# Side-chain replacements in a minibinder against a Thermoanaerobaculum thioesterase domain-containing protein

Target, a thioesterase domain-containing protein from Thermoanaerobaculum: MMRSLPYQPWCPVCGDPNTNPKALGLRFALDEATGTVFGSVRFQAGQLGYAGRVHGGVVAMVLDEAMAWACAFRARSFCTTGELKLKLKAAVPPDQALTVKAWVEEARGPYLRARGELVSAENALLVTASGTFAAMPREESLNLRRFLRFQPQDLDVLTGLPFGEQSPDACQ

Starting minibinder: NEEAARDAARVRFLERLLENEEFLRKIMDPKQYKWFREDAKFTIKLLRSDDPEDRKEGRKLFRDVLRRLRHYIKKYLQ

Here is the predicted structure of the unmutated complex.
Amino acid sequence: MMRSLPYQPWCPVCGDPNTNPKALGLRFALDEATGTVFGSVRFQAGQLGYAGRVHGGVVAMVLDEAMAWACAFRARSFCTTGELKLKLKAAVPPDQALTVKAWVEEARGPYLRARGELVSAENALLVTASGTFAAMPREESLNLRRFLRFQPQDLDVLTGLPFGEQSPDACQ
Amino acid sequence: NEEAARDAARVRFLERLLENEEFLRKIMDPKQYKWFREDAKFTIKLLRSDDPEDRKEGRKLFRDVLRRLRHYIKKYLQ
């Protein structure tokens, strides 16, 4: 089942552009059956590196976040990035809807390896990513969850359950 | 005061719940049980804190723990 993920208002990737004007405003979803994260992103002219090409560092932060969500679901705890590697297969264009995909390749104890992809609307593979992640202690993850913004039925990656409207964290 | 009394009751409820390990393991798989137990303990820690913001968060977590417990019981009875 595909479920939307929450966001952090200040985050440069999933944040709210009204709170952080530099945020991409990307919203991720997760397939509960596979643990795969998906997102749709449209890069703007302000995010270019060379003319007509999105800056590789901007792509990197998008794929890092997507992989981190996949790791968080697998580990039931938020994770920190250890290493991040990108392979830029083709130029990443601005002003087009592109698909972000990420999943966990392997997990051992608190350590996870994840993969990510950025794909064009024509299914051309533009960027591949891999990364290593370390799960935080559970109490730290619960404290950090306080700062997430949940819509009704968003997946709570720390429990693997939907975060219902009757949750204490739901705003009225 | 009334809120402190309710927090104490919440703590007692969680403590009694955690003592019934056989019941919890019956309705949860080992991974669910591990995280549920840790979250319940953390909830107790927050409800006992001297910091009012921690106690407020503890009450939110308490409701979340109860919602998860009801979910696991319902799923087990299906």
């Amino acid at each position: 089942m595909m479920r939307s993920l929450p966001y952090q208002p200040w985050c440069p990737v999933c944040g709210d552009p009204n709170t952080n004007p530099k945020a991409l405003g990307l919203r991720f979803a997760l397939d509960e059956a596979t643990g795969t994260v998906f997102g749709s992103v449209r890069f703007q002219a302000g995010q270019l590196g060379y003319a007509g090409r999105v800056h590789g560092g901007v792509v990197a932060m998008v794929l890092d976040e997507a992989m981190a969500w996949a790791c968080a679901f697998r580990a039931r705890s938020f994770c920190t990035t250890g290493e991040l590697k990108l392979k830029l297969k083709a130029a990443v264009p601005p002003d087009q809807a592109l698909t972000v995909k990420a999943w966990v390749e392997e997990a051992r104890g608190p350590y996870l390896r994840a993969r990510g992809e950025l794909v064009s609307a024509e299914n051309a593979l533009l960027v591949t990513a891999s990364g290593t992640f370390a799960a935080m202690p559970r109490e730290e993850s619960l404290n950090l969850r306080r700062f997430l913004r949940f819509q009704p039925q968003d997946l709570d990656v720390l429990t693997g359950l939907p975060f219902g409207e009757q949750s204490p964290d739901a705003c009225q | 005061n009334e809120e402190a009394a309710r927090d104490a009751a919440r703590v007692r409820f969680l403590e009694r719940l955690l003592e019934n390990e056989e019941f919890l393991r019956k309705i949860m798989d080992p991974k669910q049980y591990k995280w549920f137990r840790e979250d319940a303990k953390f909830t107790i820690k927050l409800l006992r804190s001297d910091d009012p913001e921690d106690r407020k968060e503890g009450r939110k977590l308490f409701r979340d723990v109860l919602r998860r417990l009801r979910h696991y019981i319902k799923k087990y009875l299906q």

Every structure and every effect on binding described here was computed, and none was measured.

## Candidate 1

With p.Glu57Gly, the design was a poorer predicted binder than the starting sequence, which remained the working design. Glu57, in binder helix 4, had packed against target Arg146 and formed a salt bridge with it. Glycine can do neither and tends to destabilize helices, which may explain why no reliable binding pose emerged.

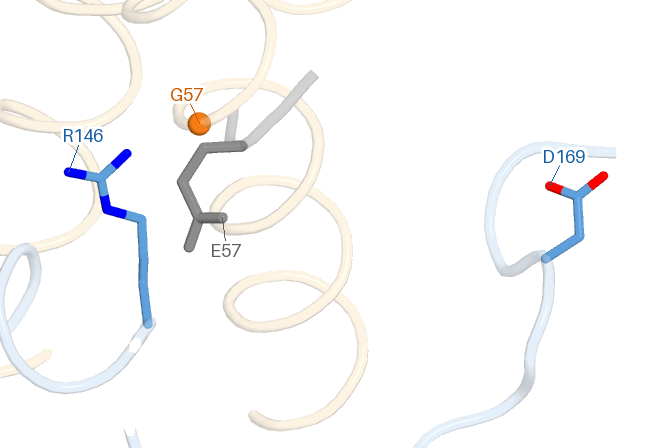
The p.Glu57Gly site near target Arg146 and Asp169, with the old side chain gray, the new one orange and target residues blue. Only one of the repeated predictions is pictured each time, with dashes for its possible hydrogen bonds; a bond that most other predictions lack is treated as absent in the text.

## Candidate 2

The pair p.Glu57Ser/p.Lys60Thr ranked lower, with an uncertain pose. Binder Lys60 had made no steady contact, so the lost pairing of Glu57 with target Arg146 was the more obvious suspect: serine is short and uncharged.

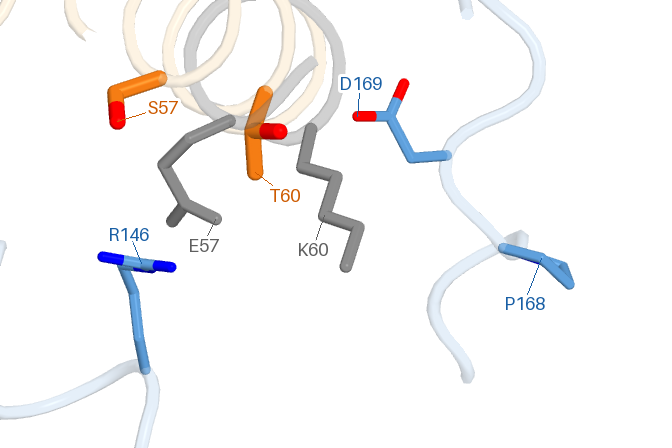
The p.Glu57Ser/p.Lys60Thr sites with target Arg146, Pro168 and Asp169.

## Candidate 3

For p.Glu38Asp/p.Phe42Tyr, the predicted effect was negative. In binder helix 3, Glu38 had only grazed target Arg138, while Phe42 had rested on target Glu139 and Leu142. An added hydroxyl might suit that packing poorly, but the unresolved pose left the contribution of each replacement unknown.

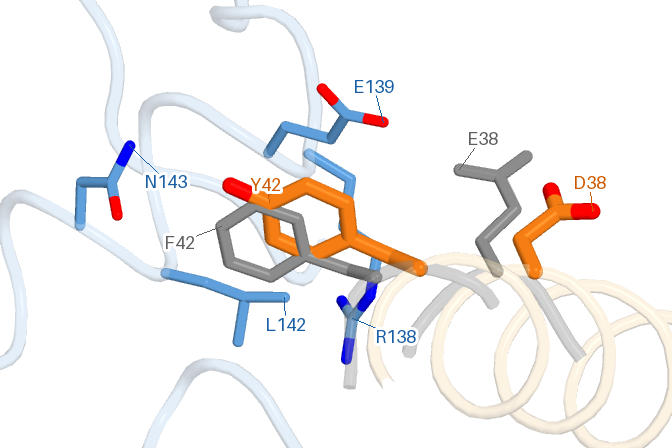
The p.Glu38Asp/p.Phe42Tyr sites with target Arg138, Glu139, Leu142 and Asn143.

## Candidate 4

The modelled interface improved with p.His71Tyr, and this candidate became the working design. Both the old and new rings, in binder helix 4, packed against Leu161 in a target loop. Tyrosine's larger aromatic face plausibly covered the leucine better.

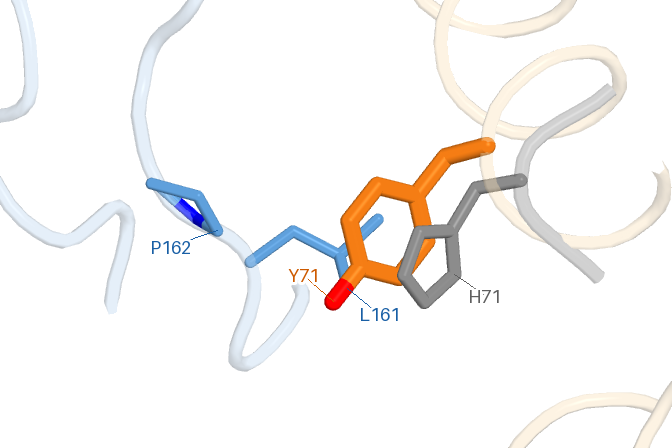
The p.His71Tyr site with target Leu161 and Pro162.

## Candidate 5

The combination p.Arg6Gly/p.Tyr71His ranked below the working design. It undid the previous gain by returning histidine to the contact with target Leu161. Binder Arg6 had no steady target partner, but glycine may have loosened helix 1 and contributed to the now uncertain pose.

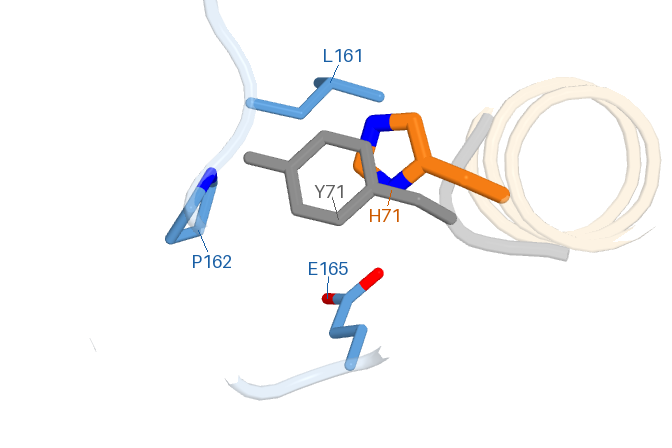
The p.Tyr71His site with target Leu161, Pro162 and Glu165.

## Candidate 6

A poorer predicted binder resulted from p.Ala4Glu/p.Arg68Gln. Binder Ala4 had made no lasting contact, whereas Arg68 had packed on target Thr159 and Leu161, close to the like charge of target Arg138. Glutamine removed that charge but perhaps packed less well; the model could not place this candidate reliably.

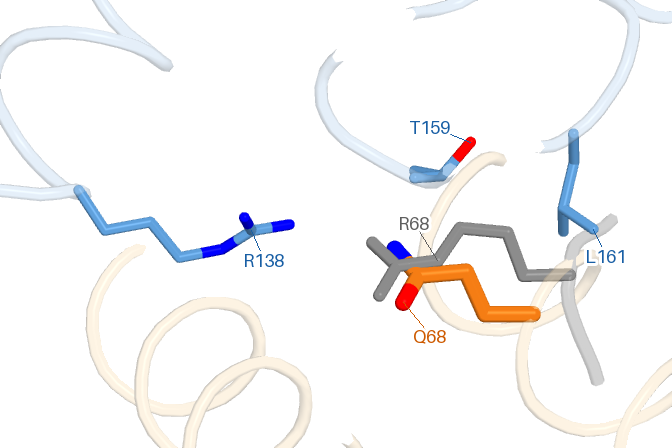
The p.Arg68Gln site with target Arg138, Thr159 and Leu161.

## Candidate 7

With p.Leu61Phe, the modelled interface deteriorated. Leu61, in binder helix 4, had lain against Leu142 on a target helix. The pose became uncertain, suggesting that the rigid ring fitted this spot less well than leucine.

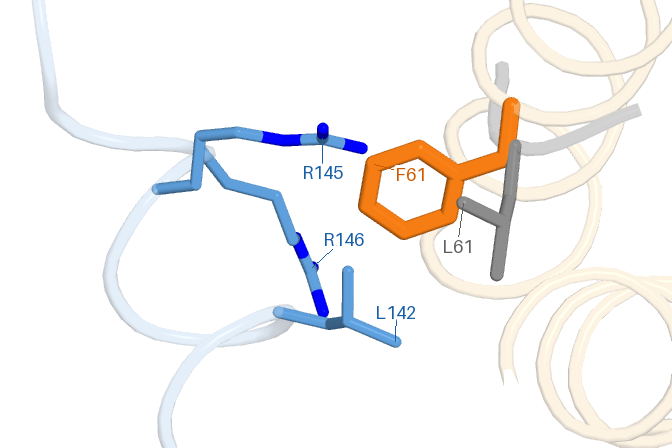
The p.Leu61Phe site with target Leu142, Arg145 and Arg146.

## Candidate 8

The replacement p.Tyr72Phe ranked lower. Binder Tyr72 had packed on target Leu161, and phenylalanine removed only its hydroxyl. That contact did not explain the decline or the lack of a dependable pose.

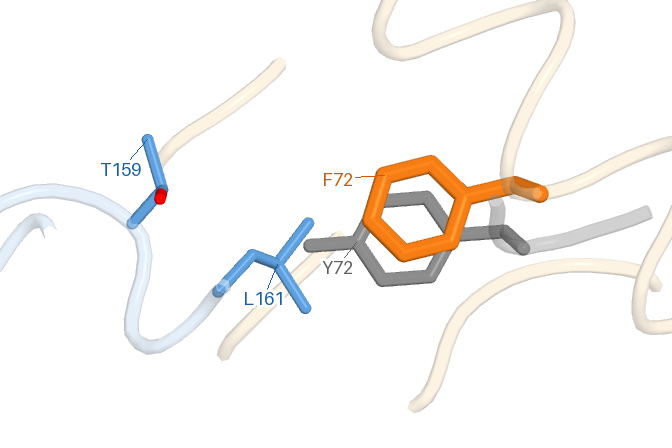
The p.Tyr72Phe site with target Thr159 and Leu161.

## Candidate 9

The predicted effect of p.Asp39Glu was strongly negative. Asp39, in binder helix 3, had formed a salt bridge with target Arg138 while packing on target Leu142. Glutamate kept the charge, yet no convincing pose remained. The site apparently depended on reach as well as charge, and an extra methylene may have misplaced the carboxylate.

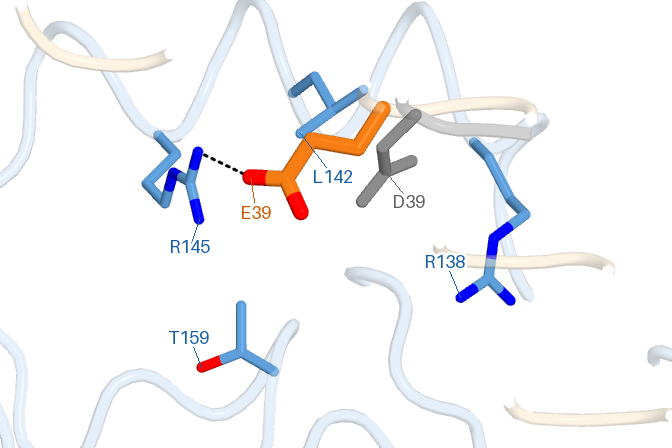
The p.Asp39Glu site with target Arg138, Leu142, Arg145 and Thr159.

## Candidate 10

The candidate carrying p.Phe62Tyr/p.Tyr72Trp was a poorer predicted binder, without a settled pose. Binder Phe62 had no consistent target contact, while Tyr72 had rested on target Leu161. The bulkier indole may have fitted badly there, although an effect of Tyr62 on the binder's fold was also possible.

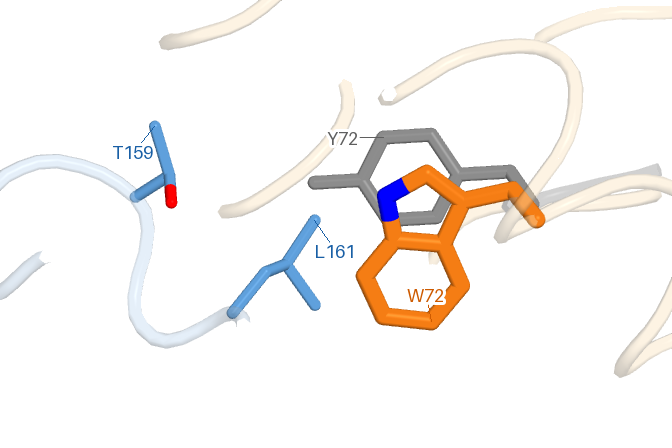
The p.Tyr72Trp site with target Thr159 and Leu161.

## Candidate 11

Under p.Tyr71Phe, the modelled interface deteriorated. The binder's new ring still packed on target Leu161, but the pose shifted. Aromatic packing alone therefore seemed insufficient to explain tyrosine's advantage, although no specific partner for its hydroxyl was evident.

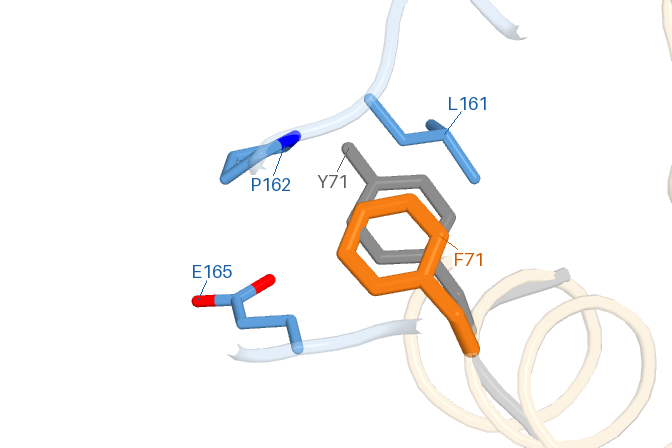
The p.Tyr71Phe site with target Leu161, Pro162 and Glu165.

## Candidate 12

Together, p.Arg68Ala/p.Tyr71His ranked lower. Binder Arg68 had covered target Thr159 and Leu161, and Tyr71 had shared the leucine. Shrinking both probably left that loop poorly covered, outweighing any relief of repulsion from target Arg138. The pose was uncertain.

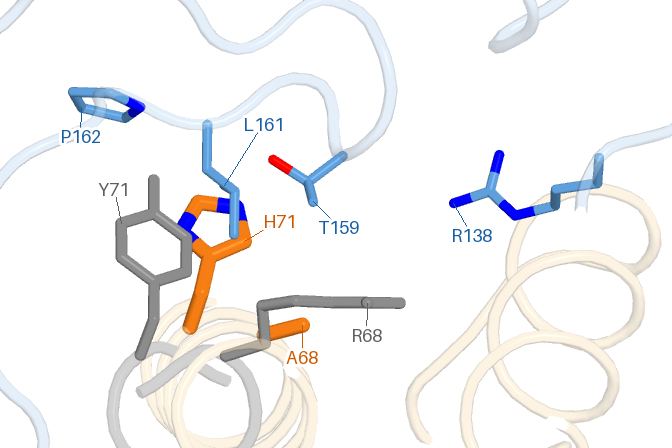
The p.Arg68Ala/p.Tyr71His sites with target Arg138, Thr159, Leu161 and Pro162.

## Candidate 13

A far poorer predicted binder came from p.Glu38Arg/p.Arg68Lys. Binder Glu38 had lightly touched target Arg138, and Arg68 had lain near it while packing on target Thr159 and Leu161. Reversing the charge at 38 while keeping a cation at 68 may have increased repulsion, though no trustworthy pose showed this.

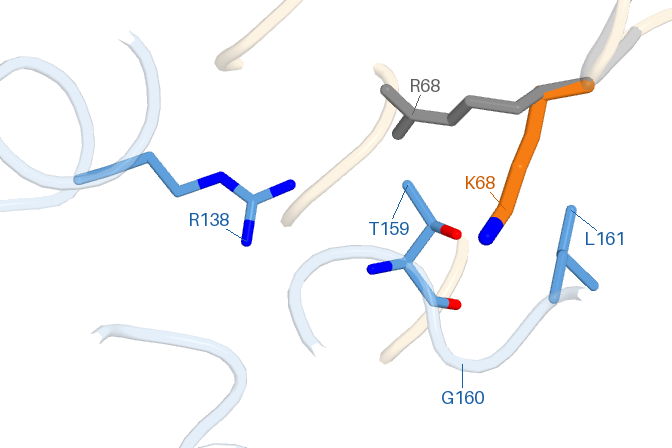
The p.Arg68Lys site, with the variant laid onto the earlier design's pose, beside target Arg138, Thr159, Gly160 and Leu161.

## Candidate 14

The modelled interface deteriorated sharply with p.Leu61Ala/p.Tyr71Trp. Binder Leu61 had packed on target Leu142, and Tyr71 on target Leu161. Alanine may have left a gap at one site and tryptophan crowded the other, but the candidate gave no clear pose and the effects could not be separated.

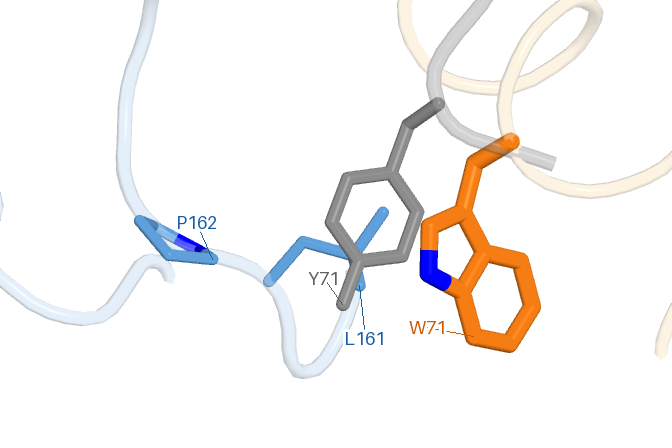
The p.Tyr71Trp site with target Leu161 and Pro162.

## Candidate 15

The pair p.Trp35Asn/p.Lys60Arg ranked higher and became the working design, retaining Tyr71. In binder helix 3, Trp35 had packed on target Arg76 and Arg138; the smaller Asn35 kept only Arg138. Binder Arg60, replacing a lysine without steady contacts, lay near target Arg145 and Arg146, where like charges offered no obvious benefit.

Elsewhere, binder Asp39 gained packing on target Arg138, and binder Arg67 gained a hydrogen bond to the backbone of target Phe163. These gains suggested a closer fit, but neither replacement could be credited alone.

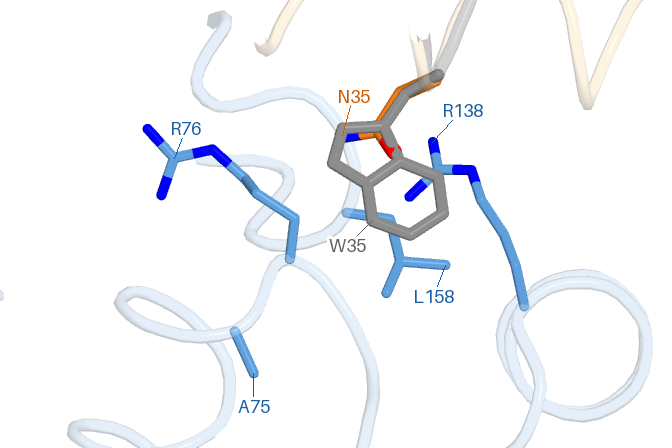
The p.Trp35Asn site with target Ala75, Arg76, Arg138 and Leu158.

## Candidate 16

For p.Asp39Glu/p.Leu61Glu, the predicted effect was strongly negative, and the pose was unresolved. Binder Asp39 had been salt-bridged to target Arg138 and packed on both it and Leu142, while binder Leu61 now only brushed target Arg145. Glu39 had already fared very badly alone in an earlier background, so it may have accounted for much of this loss.

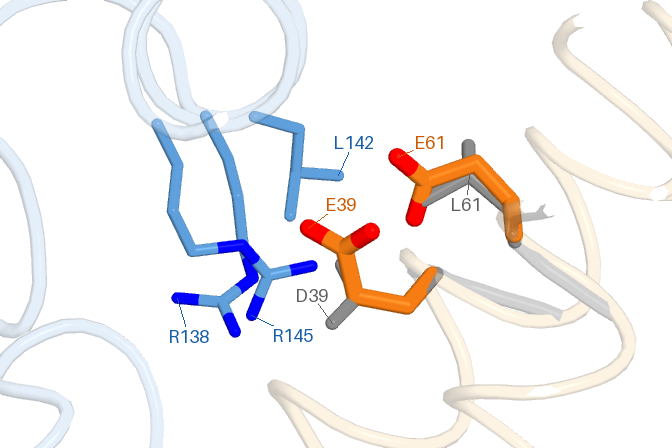
The p.Asp39Glu/p.Leu61Glu sites, with the variant laid onto the earlier design's pose, beside target Arg138, Leu142 and Arg145.

## Candidate 17

With p.Asn35Glu/p.Arg68Lys, the design ranked far lower and lacked a reliable pose. Binder Asn35 had packed on target Arg138, and Arg68 on target Thr159 and Leu161. Glutamate might have attracted Arg138, so charge alone did not explain the result. Lys68 appeared in another steep decline, candidate 13, but was never tested by itself.

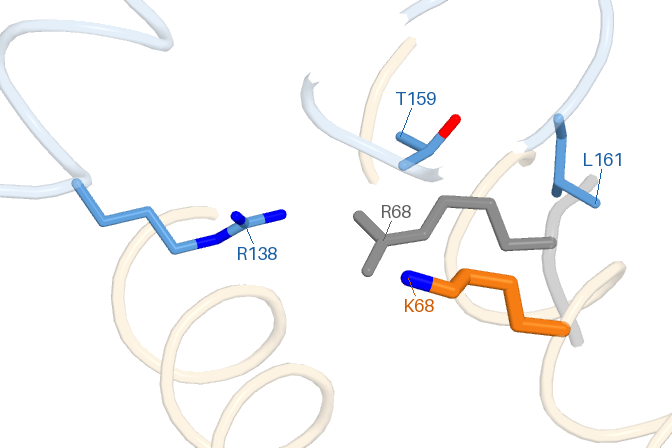
The p.Arg68Lys site with target Arg138, Thr159 and Leu161.

## Candidate 18

The combination p.Asp64Val/p.Arg68Val was a far better predicted binder and became the working design. In binder helix 4, Asp64 had formed a salt bridge with target Arg145 but lay near the like charge of target Asp156; Val64 instead packed on target Phe163. Val68 kept the packing on target Thr159 and Leu161 without placing a positive charge near target Arg138. Compact nonpolar side chains plausibly suited this largely hydrophobic loop, although their separate contributions were unknown.

The pose shifted. Binder Lys31 left the like charge of target Arg76 and hydrogen-bonded to the backbone of target Ala75, while binder Glu38 and Phe42 gained packing on target Arg138 and Asn143, respectively. Binder Asp39 lost its packing on target Arg138, and Glu57 its salt bridge with target Arg146.

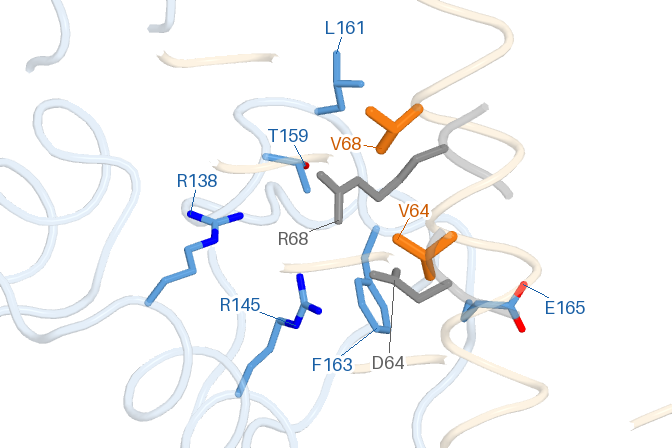
The p.Asp64Val/p.Arg68Val sites with target Arg138, Arg145, Thr159, Leu161, Phe163 and Glu165.

## What the predictions favored

Candidate 18 was the best overall, ranking far above the start with a confidently modelled interface. It carried p.Trp35Asn/p.Lys60Arg/p.Asp64Val/p.Arg68Val/p.His71Tyr.

Final sequence: NEEAARDAARVRFLERLLENEEFLRKIMDPKQYKNFREDAKFTIKLLRSDDPEDRKEGRRLFRVVLRVLRYYIKKYLQ

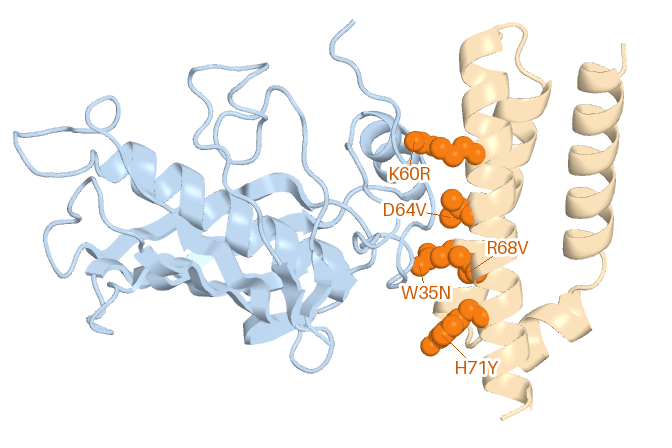
The whole final complex, with the target pale blue, the binder pale orange and side chains differing from the start as orange spheres.

Against the target's charged helix, the predictions favored a short acid at binder position 39, paired with Arg138, and phenylalanine at 42, resting on Glu139, Leu142 and Asn143. Binder Asn35 and Glu38 packed on target Arg138, and binder Lys45 paired with target Glu139. Target Arg146 received a salt bridge from binder Asp54 and packing from Glu57.

Against the target loop bearing Thr159, Leu161 and Phe163, they favored compact nonpolar residues at binder positions 64 and 68, tested as a valine pair, and tyrosine at 71. Binder arginines complemented the loop farther along: Arg63 and Arg67 formed salt bridges with target Glu165, Arg67 also hydrogen-bonded to the loop's backbone, and Arg60 packed on target Phe163 and Glu165.

In the backgrounds tested, the predictions argued against lengthening binder Asp39, cutting back Glu57, enlarging Leu61 or removing the hydroxyl of Tyr71 or Tyr72. Less certainly, because the evidence came from paired replacements, they disfavored positive charge at binder positions 38 and 68, near target Arg138.